Nanobody design against a DUF721 domain-containing protein from Inhella

A helical glutamine, a polar side chain among hydrophobic neighbours, sat at the centre of the modelled binding site on this target, a DUF721 domain-containing protein from Inhella. The structures and every effect on binding were computed from a model's assessment of the interface, not measured.

Target sequence: MSGPRYLHRPLRPTVPAAVPVSQALQAHAGLVHLTQMAQAAQARLTTVKKGLPVSMHGSLVAGAVDEEGWTLLVTSAAAAAKLRQFQPQLQALLQARFGPGLLRIKRTV

Starting nanobody: QVQLQESGGGLVQPGGSLRLSCAASGSISSFFLIGWYRQPPGKQREWVATIFQEDIIAYADSVKGRFAISRDNAKNTVYLQMNDLKPEDTAVYYCNALTSSGLSWGQGTQVTVSS

Predicted starting complex, target first:
Amino acid sequence: MSGPRYLHRPLRPTVPAAVPVSQALQAHAGLVHLTQMAQAAQARLTTVKKGLPVSMHGSLVAGAVDEEGWTLLVTSAAAAAKLRQFQPQLQALLQARFGPGLLRIKRTV
Amino acid sequence: QVQLQESGGGLVQPGGSLRLSCAASGSISSFFLIGWYRQPPGKQREWVATIFQEDIIAYADSVKGRFAISRDNAKNTVYLQMNDLKPEDTAVYYCNALTSSGLSWGQGTQVTVSS
Repeated sequence: MSGPRYLHRPLRPTVPAAVPVSQALQAHAGLVHLTQMAQAAQARLTTVKKGLPVSMHGSLVAGAVDEEGWTLLVTSAAAAAKLRQFQPQLQALLQARFGPGLLRIKRTV
Repeated sequence: QVQLQESGGGLVQPGGSLRLSCAASGSISSFFLIGWYRQPPGKQREWVATIFQEDIIAYADSVKGRFAISRDNAKNTVYLQMNDLKPEDTAVYYCNALTSSGLSWGQGTQVTVSS
């Protein structure tokens, strides 16, 4: 991953030795959680792609996974409208693998 | 554009069985999904069952355990075996498919479950 460093700006005006161990452990737990959420979102996207032509795969982006379900982000209005026609089938495909949940199809900017 | 033709509908008593067929003009082995919707009288069309590639199958909750979807690639035909039919299964049943050329629908076949 060549993205931004996981070192982030909410650092206090810290002397390095002043950070409590509990704060450091919570920061590590937060990174593990974000990584697990990203992996879960990618797994849902991979599953959805199995029900779609390869030509449609490039317009799809993994969205949030939360307690209500899953978001599939789509890069164009035309692709989103087309995918909404299959929302029940794609939702059922995801439910078969990942349990109860709602599939939300949303357009990216 | 793929042509789809449903058949096998009819009048049946509650508890009875019917098998619907959907014949395709193209090779169904190349389809990304193929399945069934139904439109009950005075209601919106609702999803029933779908076969995805790799024979992954999904059913609507209302038909699980009573309906079985299957395909015969040699005959380019998809089937919906409907068992233990109930009056609420009364509808026009439509076959649909997603191919590289887009979404296609059949014209529908009437199923009526009545005593």

Numbering is sequential along each chain and follows no antibody scheme. The glutamine, target Q89, was surrounded by binder Y37 and W47 from the framework and T50 and F52 from CDR2. Binder F52 and I56 met target L93, while binder W47 and A58 met target A92. Binder F32 in CDR1 and L98 in CDR3 lay against the target's L52 and P53 loop, and binder L98 and L103 shared target F86. Each round mutated the baseline, meaning the best binder so far.

The first round paired F52L with A58Y in CDR2 and ranked worse than the start. The original residues had touched target Q89, L93 and A92, but the variant could not be placed reliably. Losing one ring or crowding in another may have been responsible.

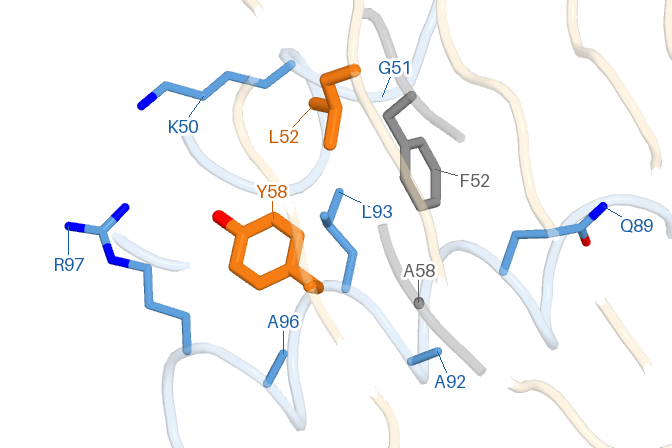
F52L and A58Y, with old side chains in gray, new ones in orange and target residues, including Q89, A92 and L93, in blue. Only one of the repeated predictions is pictured each time, with dashes for its possible hydrogen bonds; the text follows the consensus of the predictions, so the two can differ.

With F32I and N96F, predicted binding was reduced. Binder F32 had rested on target L52 and P53, while N96 in CDR3 had only grazed target Q89. No dependable model of the new complex emerged, so neither mutation could be singled out.

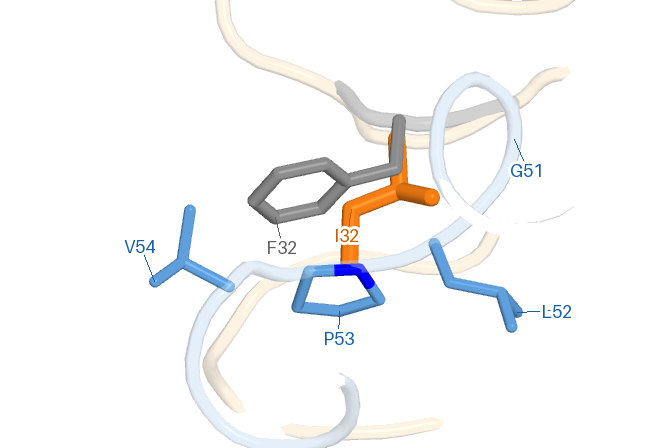
F32I laid onto the earlier pose, near target G51, L52 and P53.

F32W with F52S ranked worse. This enlarged the ring facing the target loop and removed the one covering target Q89 and L93. Serine offers a leucine little hydrophobic surface, a plausible cost, although the variant's position was uncertain.

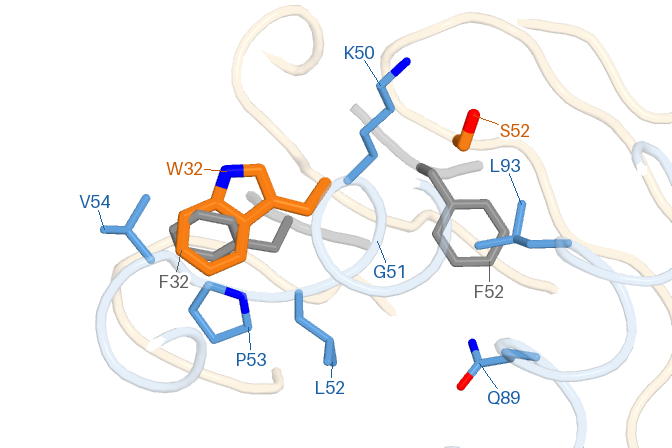
F32W and F52S with target L52, P53, Q89 and L93.

L33R and L98R together were expected to hurt. Binder L33 had lightly brushed target G51 and Q89, and binder L98 had met target L52, P53 and F86. Two long cations probably suited this largely nonpolar patch poorly, but no trustworthy pose showed it. The start remained the baseline.

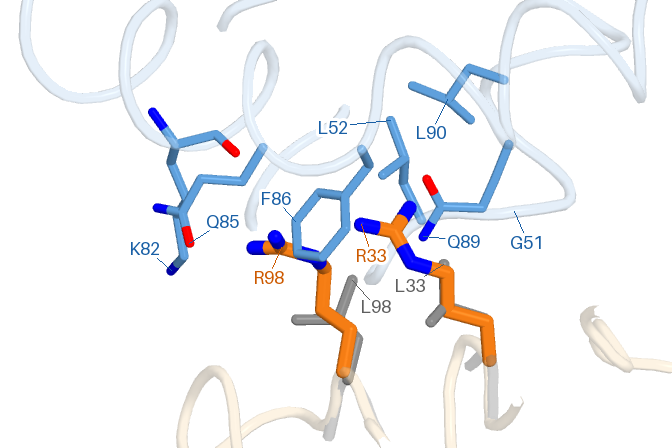
L33R and L98R laid onto the earlier pose, near target L52, F86 and Q89.

F32P with L98N improved predicted binding and became the baseline. Proline sat against target G51 and L52, where phenylalanine had met L52 and P53. Asparagine kept the leucine's contacts with target P53 and F86 and added a hydrogen bond to the G51 backbone. Binder T50 also traded simple contact with target Q89 for a hydrogen bond. A stiffer CDR1 or the new polar bonds could explain the gain, but the mutations were not tested apart.

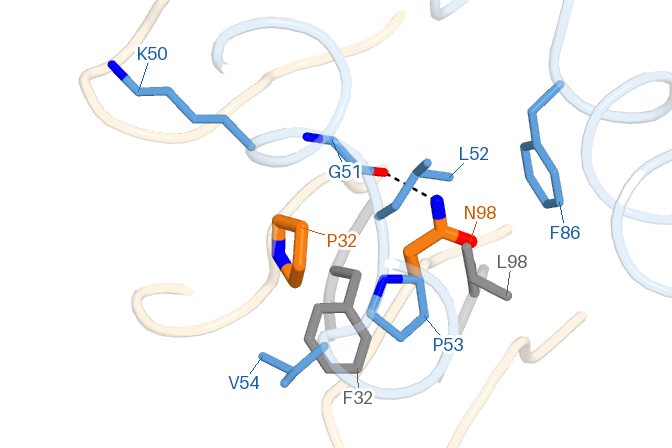
F32P and L98N beside target G51, L52, P53 and F86.

T99D, in CDR3, ranked better and was carried forward. Threonine and aspartate alike only skimmed target P53, so the contacts did not explain the result. One possibility is longer-range attraction to a target rich in lysine and arginine.

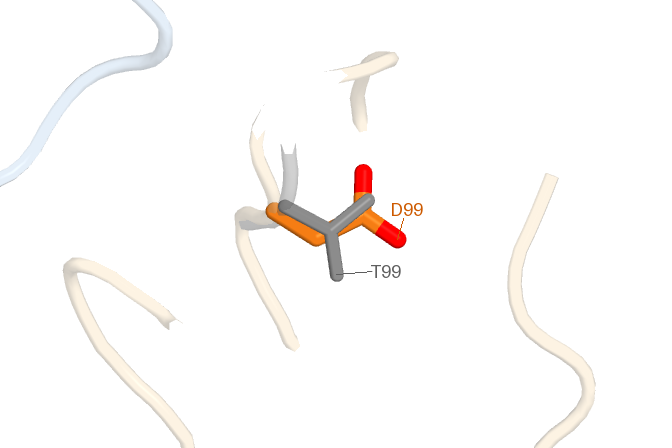
T99D, with no target residue close enough to be drawn.

N98P with L103S ranked far worse. Proline still touched target P53 and F86 but lost the hydrogen bond to G51, and serine hardly reached target F86. Binder T50 lost its bond to target Q89, and binder E54 its salt bridge to target K50. The pair probably removed both a polar and a hydrophobic anchor from CDR3.

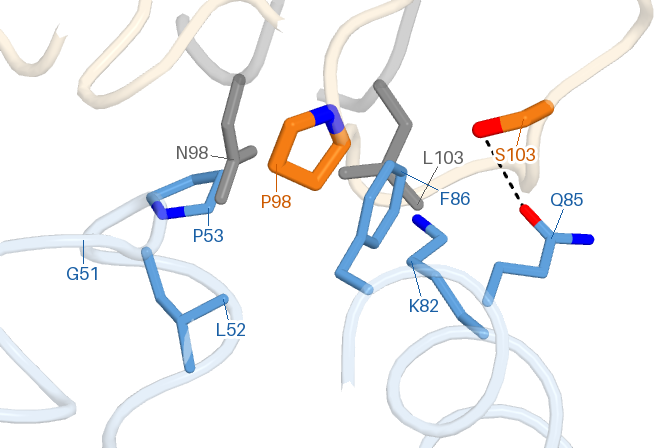
N98P and L103S near target G51, P53 and F86.

S100D was predicted to strengthen binding and joined the baseline. Serine had made only glancing contact with target P53, whereas aspartate hydrogen-bonded to target S55, whose hydroxyl is a natural partner for a carboxylate. Binder P32 gained target P53, and binder Q53 formed a backbone bond with target K50. These gains apparently outweighed losses that included the bond from binder N96 to target Q89.

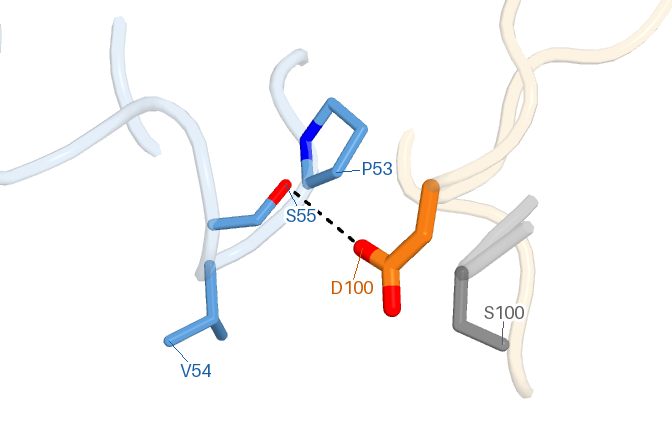
S100D near target P53, V54 and S55, with the old binder laid onto the new pose.

After T50I and F52L, predicted affinity decreased. Isoleucine, lacking threonine's hydroxyl, gave up the hydrogen bond to target Q89 and met A92 and L93. The new leucine kept target L93 but exchanged Q89 for K50. Binder Y37 and W47 also lost packing around the glutamine, suggesting that new contacts elsewhere could not make up for loosening its enclosure.

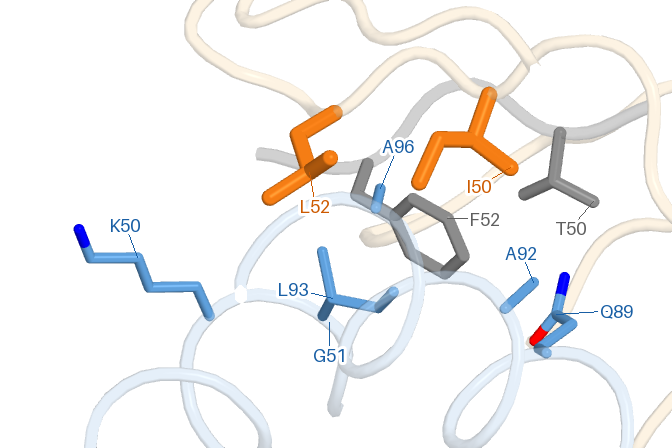
T50I and F52L with target K50, Q89, A92 and L93.

L103I alone ranked far worse. Both isomers touched target F86, so the local contact did not account for the drop. Farther off, binder P32 lost target G51 and binder Q53 lost target K50. Branching closer to the backbone may have altered how the whole nanobody sat.

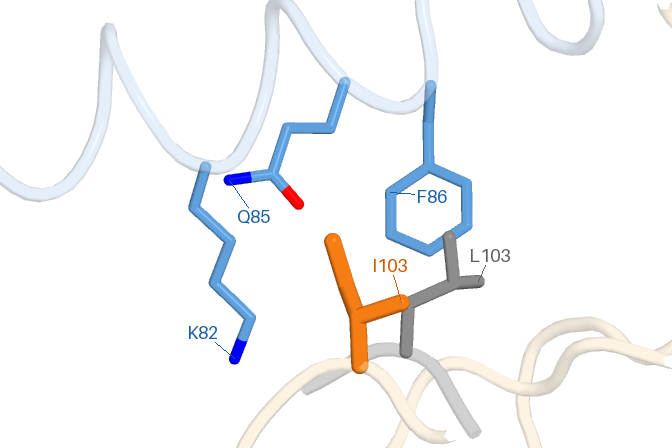
L103I beside target K82, Q85 and F86.

L103Q greatly reduced predicted binding. Glutamine left target F86 and only brushed Q85, while binder L33 and Y37 lost packing against target Q89. Taken with the isoleucine result, this suggested that the position needed leucine's shape as well as its hydrophobicity.

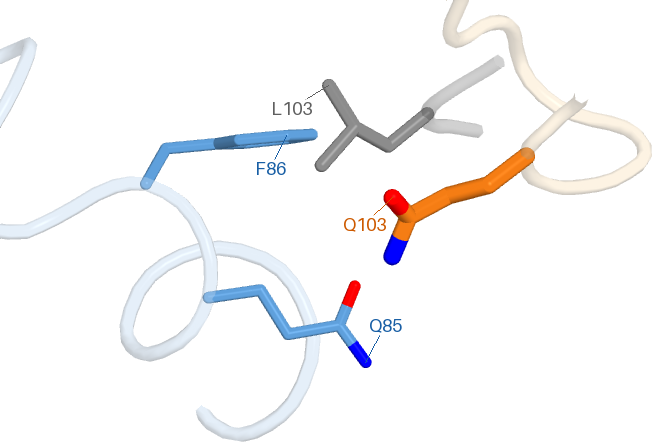
L103Q beside target Q85 and F86.

I56D, in CDR2, left predicted binding essentially unchanged and was not kept. It replaced a hydrophobic contact with target L93 by salt bridges to target K50 and R97. The charge pairing may have roughly repaid the lost packing and the cost of stripping water from a carboxylate.

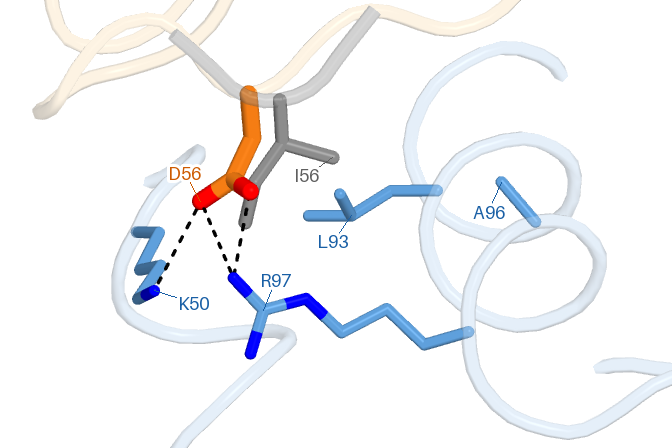
I56D among target K50, L93 and R97.

T50Q with F52W ranked far worse. Binder T50 had hydrogen-bonded to target Q89, and binder F52 had covered target Q89 and L93. Enlarging both may have overfilled the centre of the interface, but the model was too uncertain to give new contacts.

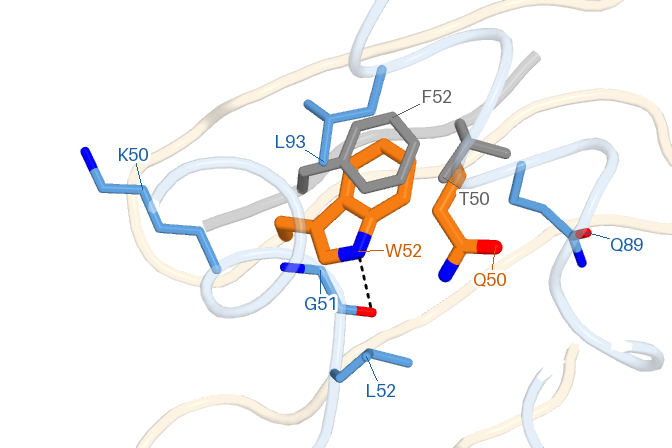
T50Q and F52W near target K50, Q89 and L93.

P32V was predicted to weaken binding sharply. Proline had spanned target G51, L52 and P53, whereas valine met K50 and G51, and binder Q53 and E54 lost packing against that lysine. Since the two side chains are similar in size, proline's ring and constrained backbone were the likely advantage in CDR1.

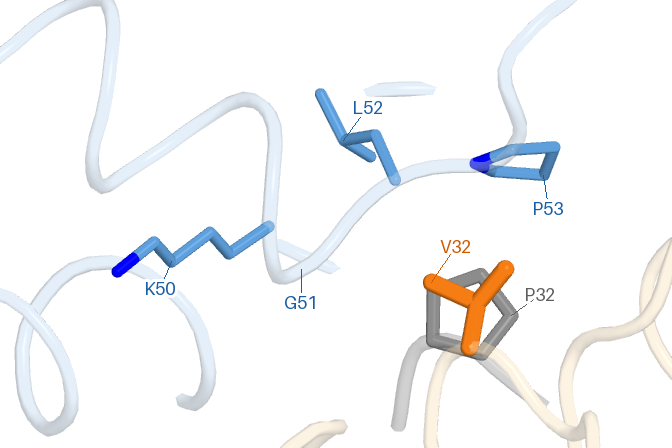
P32V against target K50, G51, L52 and P53.

A58R and N96V produced a large decrease in predicted affinity. Alanine had fitted against target A92, and asparagine had been at the fringe of target Q89. A bulky cation in place of a methyl group was a possible cause, but without a credible pose the two effects could not be separated.

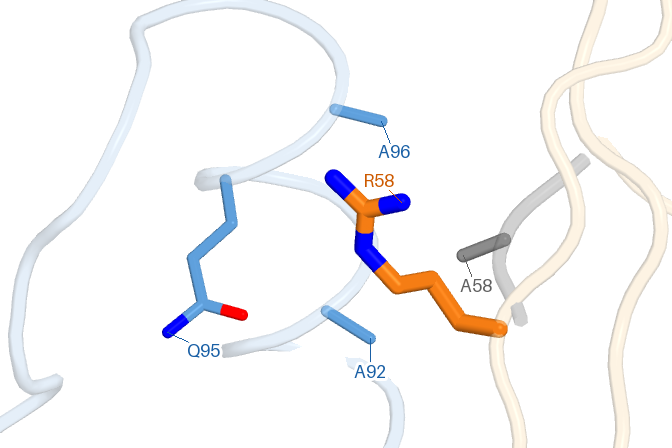
A58R near target A92, Q95 and A96.

T50Q by itself ranked far worse. Although glutamine can form hydrogen bonds, it lost threonine's bond to target Q89 and scarcely touched that residue. Binder P32 also came away from target G51, L52 and P53. The longer side chain probably could not be accommodated without disturbing the fit, and it did not need F52W to incur a large penalty.

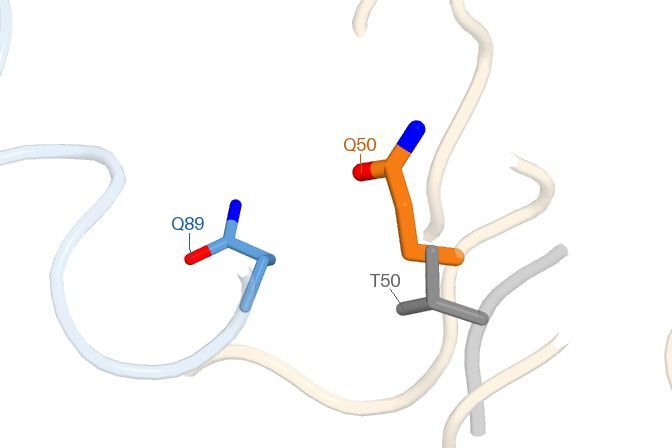
T50Q beside target Q89.

A58S with L103V was expected to hurt considerably. Serine kept target A92, added L93 and bonded to the Q89 backbone, but valine lost target F86 and found no consistent partner. The nanobody shifted, and its P32 lost target G51 and L52. Earlier results at binder position 103 made valine the likelier cause, though serine was not cleared.

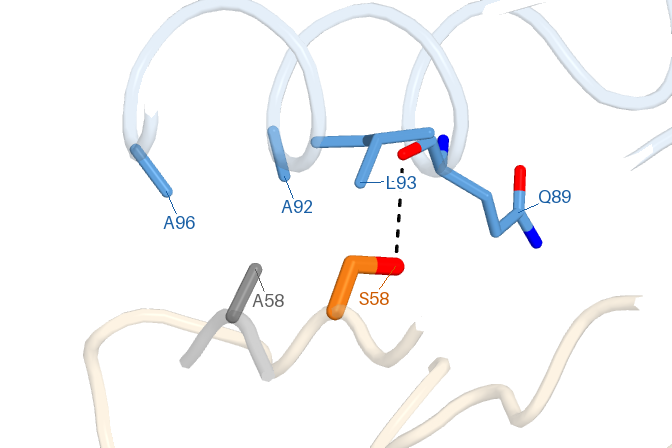
A58S with target Q89, A92 and L93.

I34V with E54D ranked better, and both entered the baseline. Binder position 34, in CDR1, had no persistent target contact before or after. In CDR2, aspartate kept glutamate's salt bridge to target K50 without its packing. Binder T50 added packing against target Q89, and binder N96 regained its hydrogen bond there. Either shorter side chain might have let the centre settle more closely.

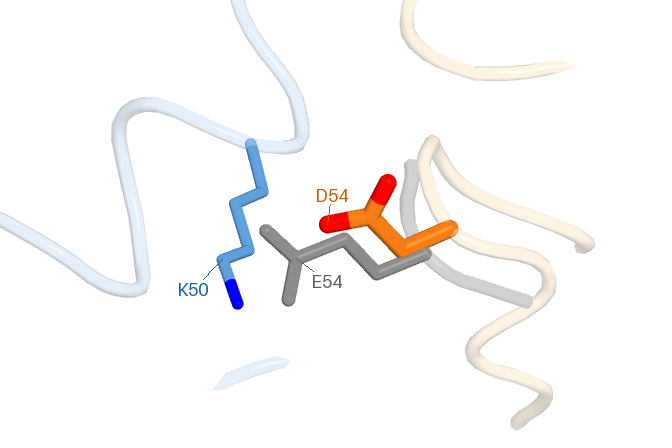
E54D beside target K50.

I56D with A58I ranked far worse. Aspartate again exchanged target L93 for salt bridges to K50 and R97, while isoleucine reached target L93 as well as A92. Binder T50 and F52 lost packing against target Q89, and binder D100 lost its backbone bond to target K82. Because I56D alone had been about neutral, bulk at binder position 58 was the likelier problem, although that test used an earlier baseline.

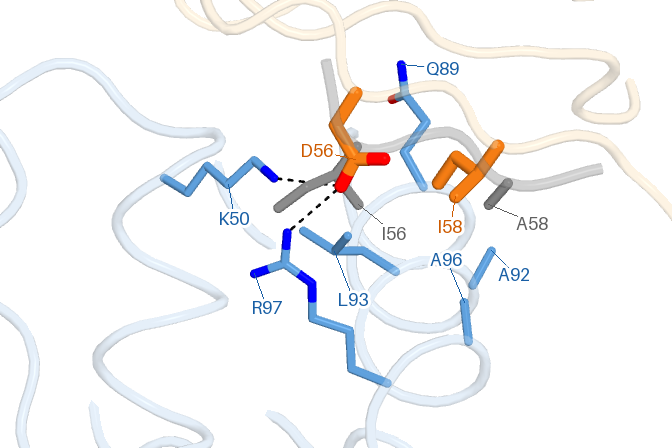
I56D and A58I with target K50, Q89, A92, L93 and R97.

The best design overall carried F32P, I34V, E54D, L98N, T99D and S100D. It ranked far better than the start, and its interface was predicted with confidence.

Final nanobody: QVQLQESGGGLVQPGGSLRLSCAASGSISSFPLVGWYRQPPGKQREWVATIFQDDIIAYADSVKGRFAISRDNAKNTVYLQMNDLKPEDTAVYYCNANDDSGLSWGQGTQVTVSS

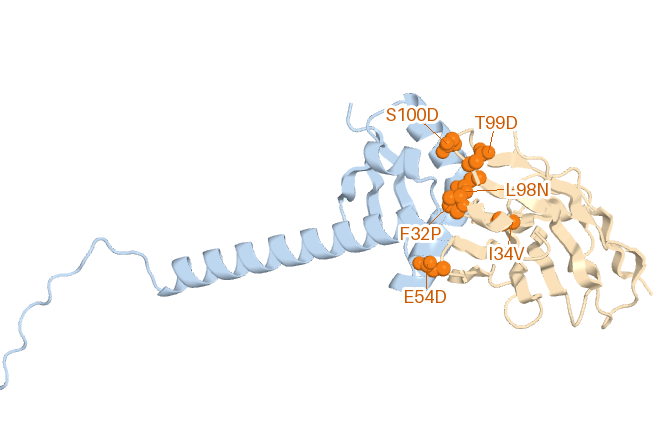
The whole final complex, with the target in pale blue, the binder in pale orange and side chains that differ from the start as orange spheres.

The predictions favored a close enclosure of target Q89, with binder L33, Y37, W47 and F52 around it and the short polar side chains of T50 and N96 supplying hydrogen bonds. Along the same helix, they favored leucine at binder position 103 against target Q85 and F86, and probably a small residue at binder position 58 opposite target A92. Every replacement of binder F52 or A58 ranked lower, but always alongside another mutation.

At the target's G51 to P53 stretch, the preferred combination was binder P32 for shape and N98 for a hydrogen bond to the target backbone. Aspartates suited the rim, with binder D54 facing target K50, binder D100 facing target S55, and binder D99 helping without a clear partner. The predictions argued against lengthening binder T50, adding bulk at A58, or replacing P32 or L103 even with similar residues. They also gave no reward for extra peripheral contacts that came at the cost of the close fit around target Q89.